Mutating a nanobody against a transglutaminase-like enzyme

Our target was a transglutaminase-like enzyme from Eggerthellaceae, with this sequence: MDIDFAKKKERRVFNNVKLLIRTYGPENARRIRLRVLEFNTARFLADIPETPPPRRHKLTNRKEEYAVDVKHPFRLVFTPDPASPKSADGAYDISEVTGIIILRVEDYHGN

The starting nanobody, numbered sequentially along its chain, was: QVQLQESGGGLVQAGGSLRLSCVASGRLEEPLVNVWFRQAPGKERKFVAAIQDELTLYAESVKGRFTISRDNAKNTVHLQMNSLKPEDTAVYYCHSSQDFFSPSYWGKGTQVTVSS

The two are predicted to dock like this:
């Protein structure tokens, strides 16, 4: 899939392994790189497993935000590319989503 | 311009092993993401294995049987395929990309056929 970032700072951090380790620690950096590799090799968002290790899930009470696991209690939050196909209900058809936007890394409490 | 060339495909009996190689000619900027895909007749191209630095990723169907590795000095990626099954029969494609913003490159593919 095509991968973009909501913020230029996060793009820079994710593309520099030393900065990624310094920002999130070595184990979170390793898991983040693995999740990004999974995104890069998947054709569609639906191809990312809802089972561990990624455990893709939609966030409740959020505008089409999804997450995958990194080092507990942290998660990598992203959204489908806004240009992606939507159903009549306005929800994304994740079987047709070929691009995502990485939003942030957060803990399960939103920090 | 980068060109990728696969080798090591062929005919093997079930339970056998093959080692695929992918050699890149031309200059690739690091870090590299190298991926093996496969396509069985009449099916979609599917992910097999990926490597980026020390990180490896495997499709569930090949986990524990296949090993991806990279020799940076030779610009070569390997796929060691052990305990081969008839369902592993496919054309195997090497794929290389730099980072998430760079163009990707594909090899021409190598046929792997596993007989029962």
């Amino acid at each position: 899939m095509d991968i973009d970032f909501a913020k230029k700072k996060e793009r820079r951090v994710f593309n520099n392994v030393k900065l990624l380790i310094r920002t999130y620690g070595p184990e979170n950096a390793r898991r983040i790189r693995l999740r990004v590799l999974e995104f890069n090799t998947a054709r569609f968002l639906a191809d990312i497993p809802e089972t561990p290790p990624p455990r893709r899930h939609k966030l409740t009470n959020r505008k089409e935000e999804y997450a995958v696991d990194v080092k507990h209690p942290f998660r990598l939050v992203f959204t489908p590319d806004p240009a992606s196909p939507k159903s009549a209900d306005g929800a994304y058809d994740i079987s047709e989503v070929t691009g995502i936007i990485i939003l942030r890394v957060e803990d399960y409490h939103g920090n | 311009q980068v060109q990728l060339q696969e080798s090591g495909g062929g005919l093997v009996q079930a339970g056998g092993s093959l080692r695929l190689s992918c050699v890149a000619s031309g200059r690739l900027e690091e870090p590299l993401v190298n991926v093996w895909f496969r396509q069985a007749p009449g099916k979609e191209r599917k992910f097999v294995a990926a490597i980026q630095d020390e990180l490896t990723l495997y499709a569930e169907s090949v986990k524990g049987r296949f090993t991806i590795s990279r020799d940076n000095a030779k610009n070569t990626v390997h796929l060691q395929m052990n305990s081969l099954k008839p369902e592993d029969t496919a054309v195997y494609y090497c794929h290389s990309s730099q980072d998430f913003f760079s163009p990707s490159y594909w090899g021409k593919g190598t046929q792997v056929t596993v007989s029962s």

All the structures and binding effects that follow came from computation, and none was measured.

The first mutant, Leu57→Tyr, was predicted to lower affinity sharply from our baseline, the starting design. Leu57, in the binder's CDR2 loop, had rested against the target's helical residues Leu34, Leu37 and Glu38. With tyrosine, no reliable binding arrangement emerged, perhaps because the ring was too bulky for that spot.

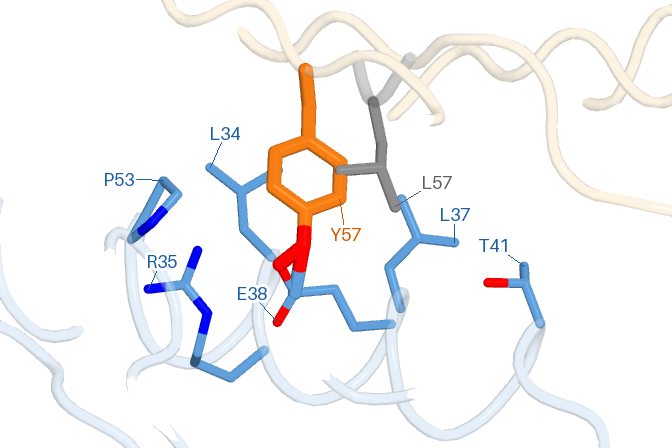
Leu57→Tyr near target Leu34, Leu37, Glu38 and Thr41, with the old side chain gray, the new one orange and target residues blue. These views use one predicted model apiece and draw its polar contacts as dashes; the discussion ignores those that don't recur across predictions.

Compared with the baseline, Leu55→Tyr/Leu57→Gly/Phe100→Glu was modelled as a far weaker binder. Besides removing the Leu57 side chain, it replaced Leu55, which had lain against target Arg30 and Arg33, and put a charge where Phe100, in CDR3, had met target Val36 and Asn40. The resulting complex was uncertain, and no single mutation could be blamed.

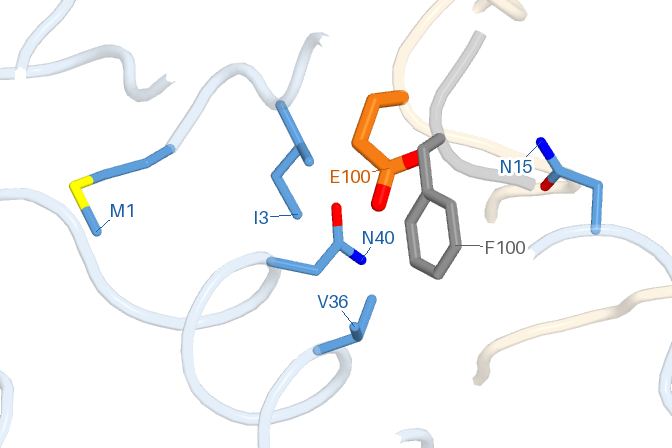
Phe100→Glu laid onto the baseline pose, near target Asn15, Val36 and Asn40.

After Leu57→Ser, the binder showed a loss in predicted affinity. It could not be placed reliably on the target. Small, polar serine presumably could not replace leucine's hydrophobic contact with target Leu34 and Leu37.

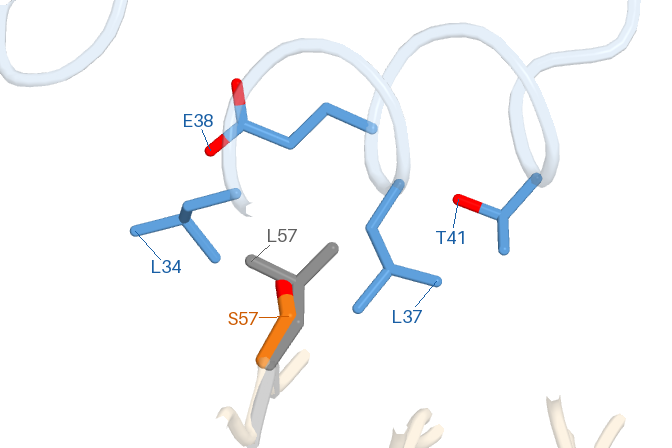
Leu57→Ser laid onto the baseline pose, beside target Leu34, Leu37, Glu38 and Thr41.

The prediction for Leu57→Gly alone was a large drop in affinity. Again the pose was unresolved. Glycine offered the target helix no side chain and may have loosened the loop. With larger and smaller replacements both losing, this site appeared to suit a medium-sized hydrophobic residue.

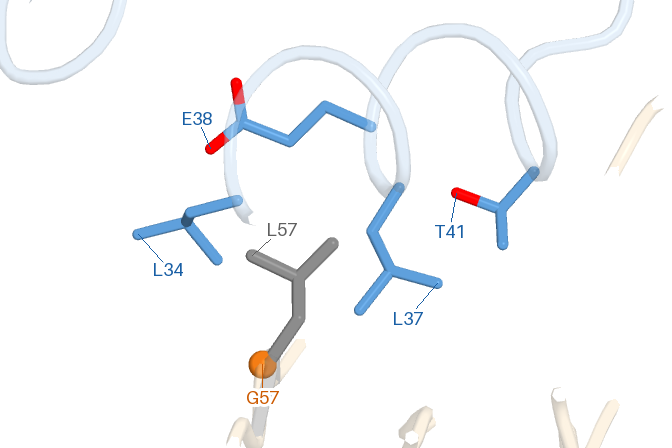
Leu57→Gly superimposed on the baseline pose, with target Leu34, Leu37, Glu38 and Thr41.

For Leu55→Ile/Phe101→Thr/Ser102→Lys, computed affinity was similar to the baseline's, and the baseline stayed. Ile55 kept contact with target Arg30 and exchanged Arg33 for Leu34. In CDR3, Phe101 had covered target Phe5, Arg11 and Asn15, whereas threonine only grazed Ile3. Neither residue at 102 held a contact. The even result could have concealed opposing effects.

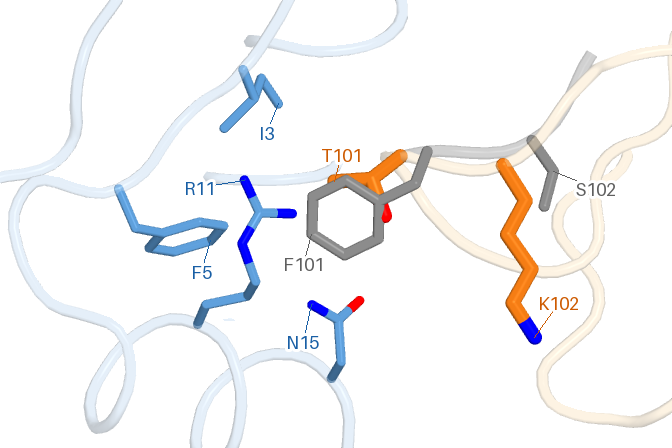
Phe101→Thr/Ser102→Lys with target Ile3, Phe5, Arg11 and Asn15.

Leu55→Arg was predicted to be strongly affinity-lowering. Leucine had nestled against target Arg30 and Arg33, and the mutant had no dependable pose. Arginine's stem can accommodate a hydrophobic neighbour, but another positive charge there was probably repelled.

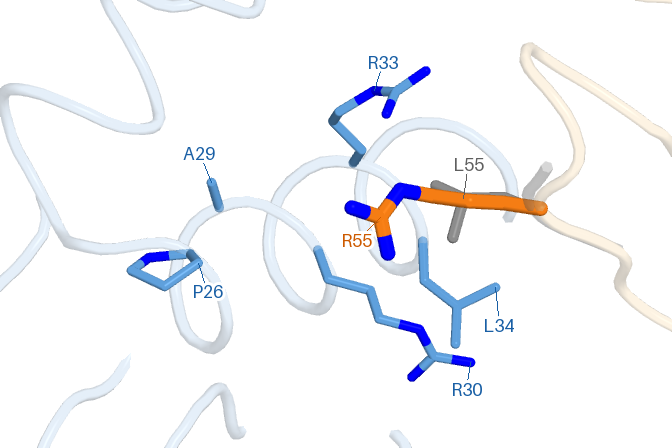
Leu55→Arg laid onto the baseline pose, near target Arg30, Arg33 and Leu34.

On its own, Ser102→Lys was modelled as a stronger binder, and it became the baseline. Neither serine nor lysine touched the target consistently, so the contacts did not explain the gain. It did suggest that Leu55→Ile/Phe101→Thr had offset this benefit earlier.

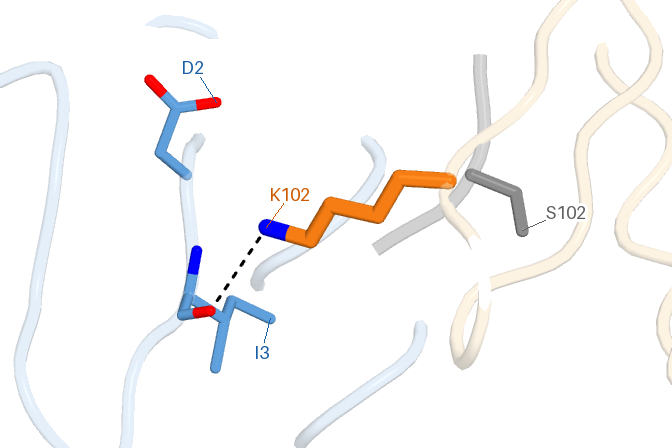
Ser102→Lys with target Asp2 and Ile3.

After Glu54→Asp/Leu55→Ile/Asp99→Asn, the binder gained predicted affinity, and all three mutations were carried forward. Glu54 had formed a salt bridge with target Arg33, while the shorter aspartate paired with both Arg30 and Arg33. Ile55 again met target Arg30 and Leu34. Asn99 hydrogen-bonded to target Asn15, which aspartate had only brushed, and binder Phe100 picked up target Phe5. Any of these changes might have helped.

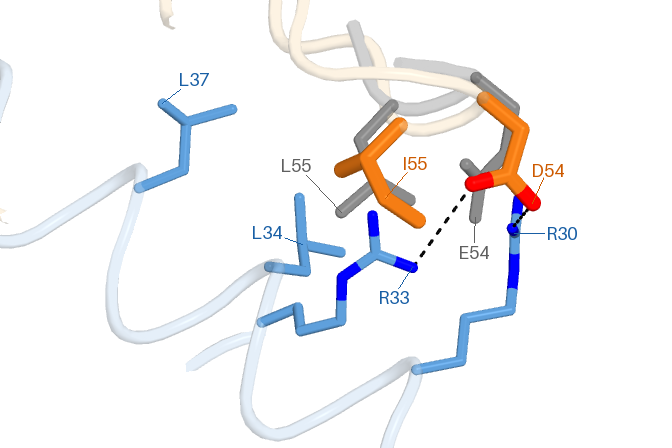
Glu54→Asp/Leu55→Ile beside target Arg30, Arg33, Leu34 and Leu37.

The prediction for Ile55→Arg/Thr56→Tyr/Phe100→Tyr was much weaker binding. Arg55 hydrogen-bonded to the backbone of target Arg30, but sat near its positive charge and lost Leu34. Tyr56 gave up threonine's faint touch on that leucine. Tyr100 retained target Phe5, Asn15 and Val36 but not Ile3. Repulsion at 55 would fit the earlier arginine mutant, although it was not isolated here.

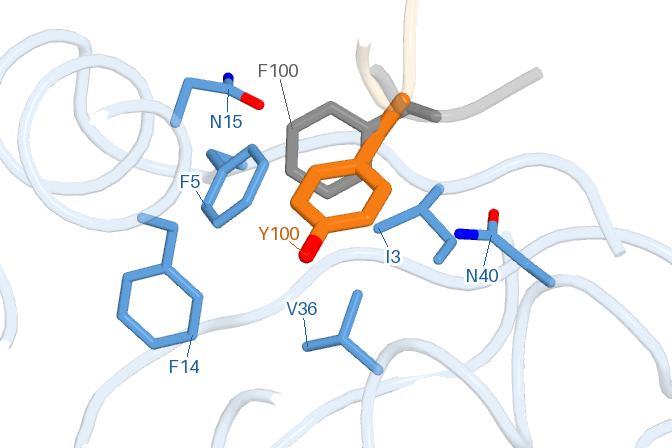
Phe100→Tyr among target Ile3, Phe5, Asn15 and Val36.

For Asp54→Ser/Phe100→Met/Phe101→Met, computed affinity was lower than the baseline's. Serine lost the salt bridges to target Arg30 and Arg33. Met100 kept target Ile3 and Val36 and traded Phe5 and Asn15 for Asn40, while position 101 moved from Asn40 to Asn15. Elsewhere, binder Asp53 leaned on target Arg33, and Asn99 hydrogen-bonded to the backbone of target Phe14. Losing the charge, the aromatic rings or both plausibly outweighed those additions.

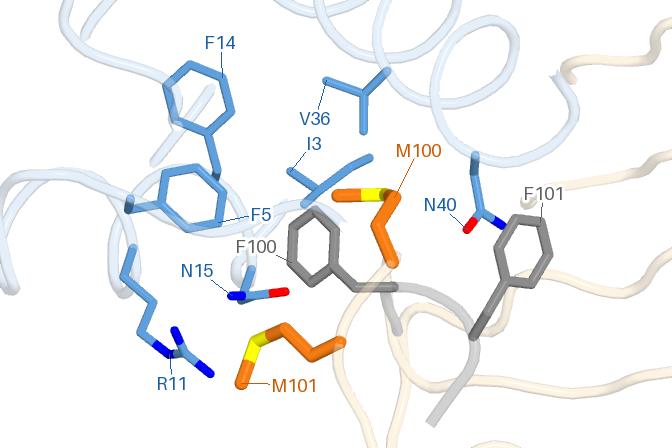
Phe100→Met/Phe101→Met with target Ile3, Phe5, Asn15, Val36 and Asn40.

Asp53→Leu was predicted to enhance affinity, and it joined the baseline. This CDR2 position swapped a salt bridge with target Arg33 for packing against it, and binder Gln52 gained hydrogen bonds to the same arginine. With Asp54 already supplying a negative charge, covering the arginine's stem may have been worth more than another acid. The gain came even though Asn99 lost its bond to target Asn15, and Phe100 left target Ile3 and Phe5 for Leu37.

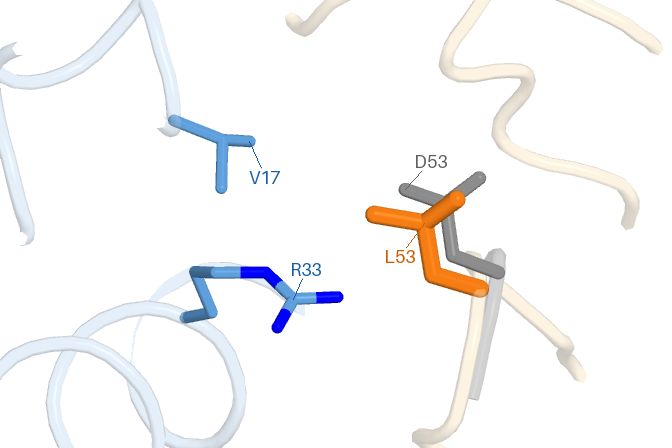
Asp53→Leu beside target Val17 and Arg33.

Against that baseline, Ile55→Glu was modelled as a far weaker binder. An acid near arginines might sound attractive, but the pose shifted. Position 55 left target Arg30 and Leu34 for Val17, Ile21 and a salt bridge with Lys18. Other contacts formed, but binder Glu44, Phe47 and Ala50 lost their respective target partners, Arg43, Thr41 and Leu37. With either charge faring badly, an aliphatic side chain at 55 seemed important for seating the binder.

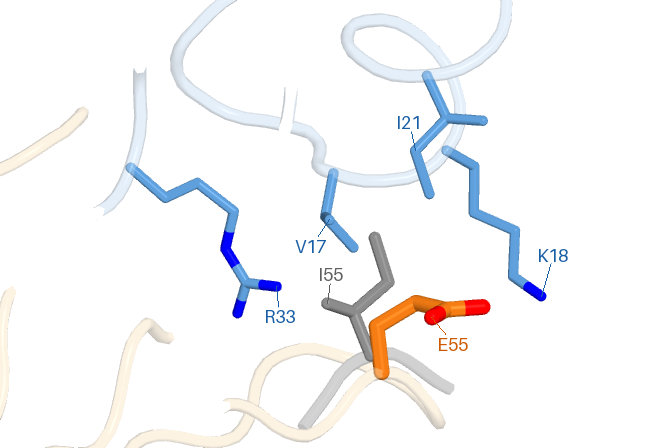
Ile55→Glu, with the old binder laid onto the new pose, near target Val17, Lys18, Ile21 and Arg33.

After Ser104→Glu, the binder showed a gain in predicted affinity, and the mutation was kept. Neither residue at this CDR3 position made a lasting contact. However, Asn99 regained its hydrogen bond to target Asn15, and Phe100 returned from target Leu37 to Ile3 and Phe5. Meanwhile Gln52 lost a bond to target Arg33, and Phe101 left target Phe5. The benefit may have been indirect, through the loop's shape.

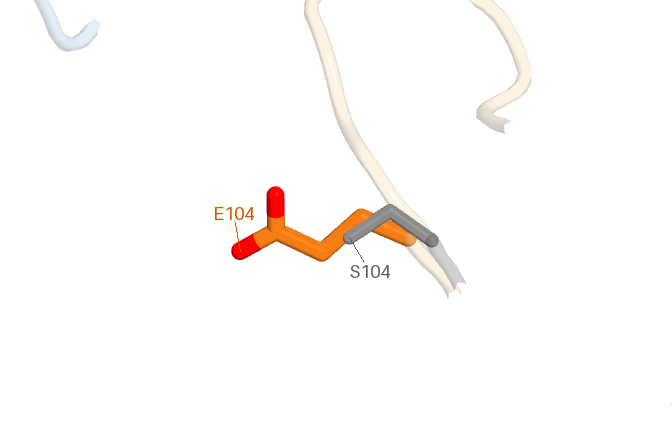
Ser104→Glu, with no target residue near enough to draw.

The prediction for Pro31→Asp/Leu32→Asp/Phe100→Ile was essentially unchanged affinity, so the baseline stood. In CDR1, Asp31 settled against target Val17, which proline had only skimmed, and position 32 remained out of contact. Ile100 kept target Phe5 and Val36, lost Ile3 and Phe14, and met Asn15 through a backbone hydrogen bond. New CDR2 contacts with target Val17, Arg33 and Leu37 may have compensated for the smaller side chain.

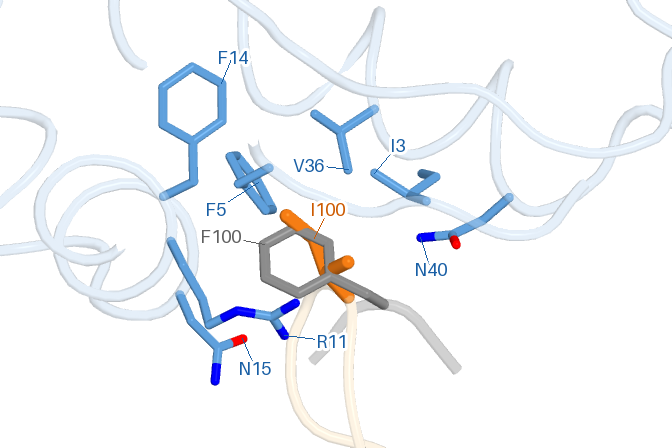
Phe100→Ile among target Ile3, Phe5, Phe14, Asn15 and Val36.

For Gln52→Asn, computed affinity was lower than the baseline's. The shorter amide kept the backbone hydrogen bond to target Arg33 and added a side-chain bond. Binder Val35 and Phe101 also gained contacts, but Phe100 abandoned target Ile3, Phe5 and Phe14 for Leu37. That distant loss of packing may have outweighed the local gain.

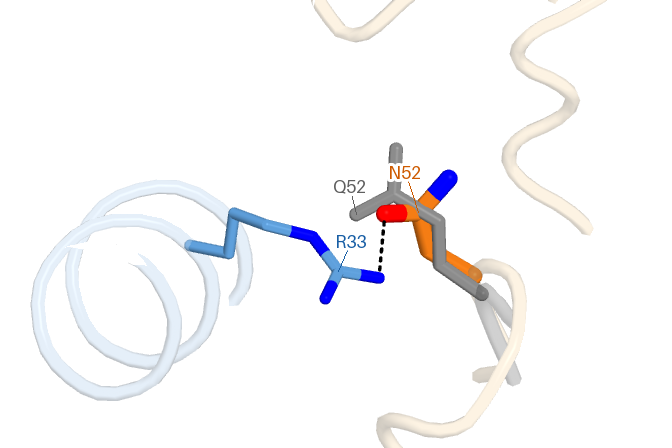
Gln52→Asn beside target Arg33.

Gln52→Asn/Gln98→Asn/Pro103→Leu was predicted to enhance affinity and became the baseline. Asn52 bonded to target Arg33 just as it had alone, while positions 98 and 103 made no stable contact before or after. Binder Pro31, Val33 and Val35 gained packing against target Asn15, Asn40 and Thr41, respectively, whereas Asp54 lost its bridge to target Arg30, Asn99 its bond to Asn15, and Phe100 its contact with Ile3. Since Asn52 alone had lost ground, one or both CDR3 mutations apparently made the difference, perhaps by reshaping the loop.

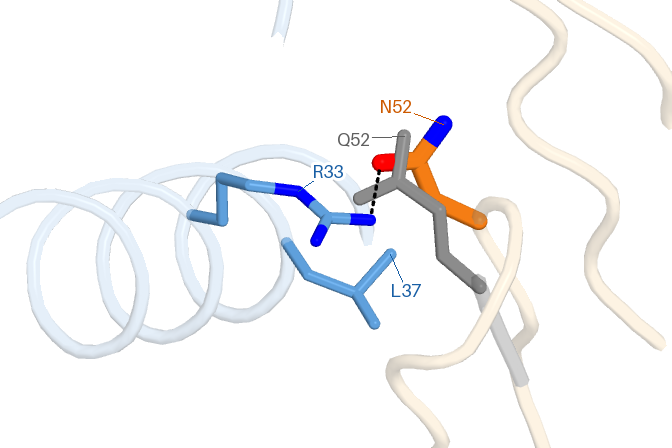
Gln52→Asn with target Arg33 and Leu37.

That mutant was the best design overall, predicted to bind far better than the start, with a confidently modelled interface. It carried Gln52→Asn/Asp53→Leu/Glu54→Asp/Leu55→Ile in CDR2 and Gln98→Asn/Asp99→Asn/Ser102→Lys/Pro103→Leu/Ser104→Glu in CDR3.

Its sequence was: QVQLQESGGGLVQAGGSLRLSCVASGRLEEPLVNVWFRQAPGKERKFVAAINLDITLYAESVKGRFTISRDNAKNTVHLQMNSLKPEDTAVYYCHSSNNFFKLEYWGKGTQVTVSS

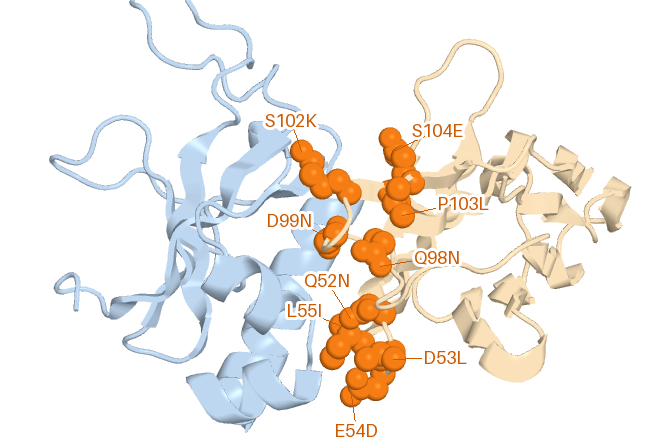
The final complex, with the target pale blue, the binder pale orange and side chains differing from the start as orange spheres.

So what did this target want? Most clearly, the predictions favored medium-sized aliphatic side chains, Ile55 and Leu57, along the target's helical surface from Arg30 to Thr41. Around target Arg33, they favored a mixture of hydrophobic Leu53, acidic Asp54 and a hydrogen-bonding amide at 52. The binder's framework added a salt bridge from Glu44 to target Arg43 and packing from Phe47 onto target Thr41.

In CDR3, the favored design kept phenylalanines at 100 and 101, although neither was tested alone and Ile100 was tolerated in combination. Phe100 ended against target Arg11 and Asn15, Asn99 hydrogen-bonded to target Asn40, and Lys102 formed a salt bridge with target Asp4. Positions without steady contacts were also worth varying.

The predictions argued against either charge at 55, against tyrosine, serine or glycine at 57, against removing the acid at 54 together with both CDR3 phenylalanines, and against shortening Gln52 without the accompanying CDR3 changes.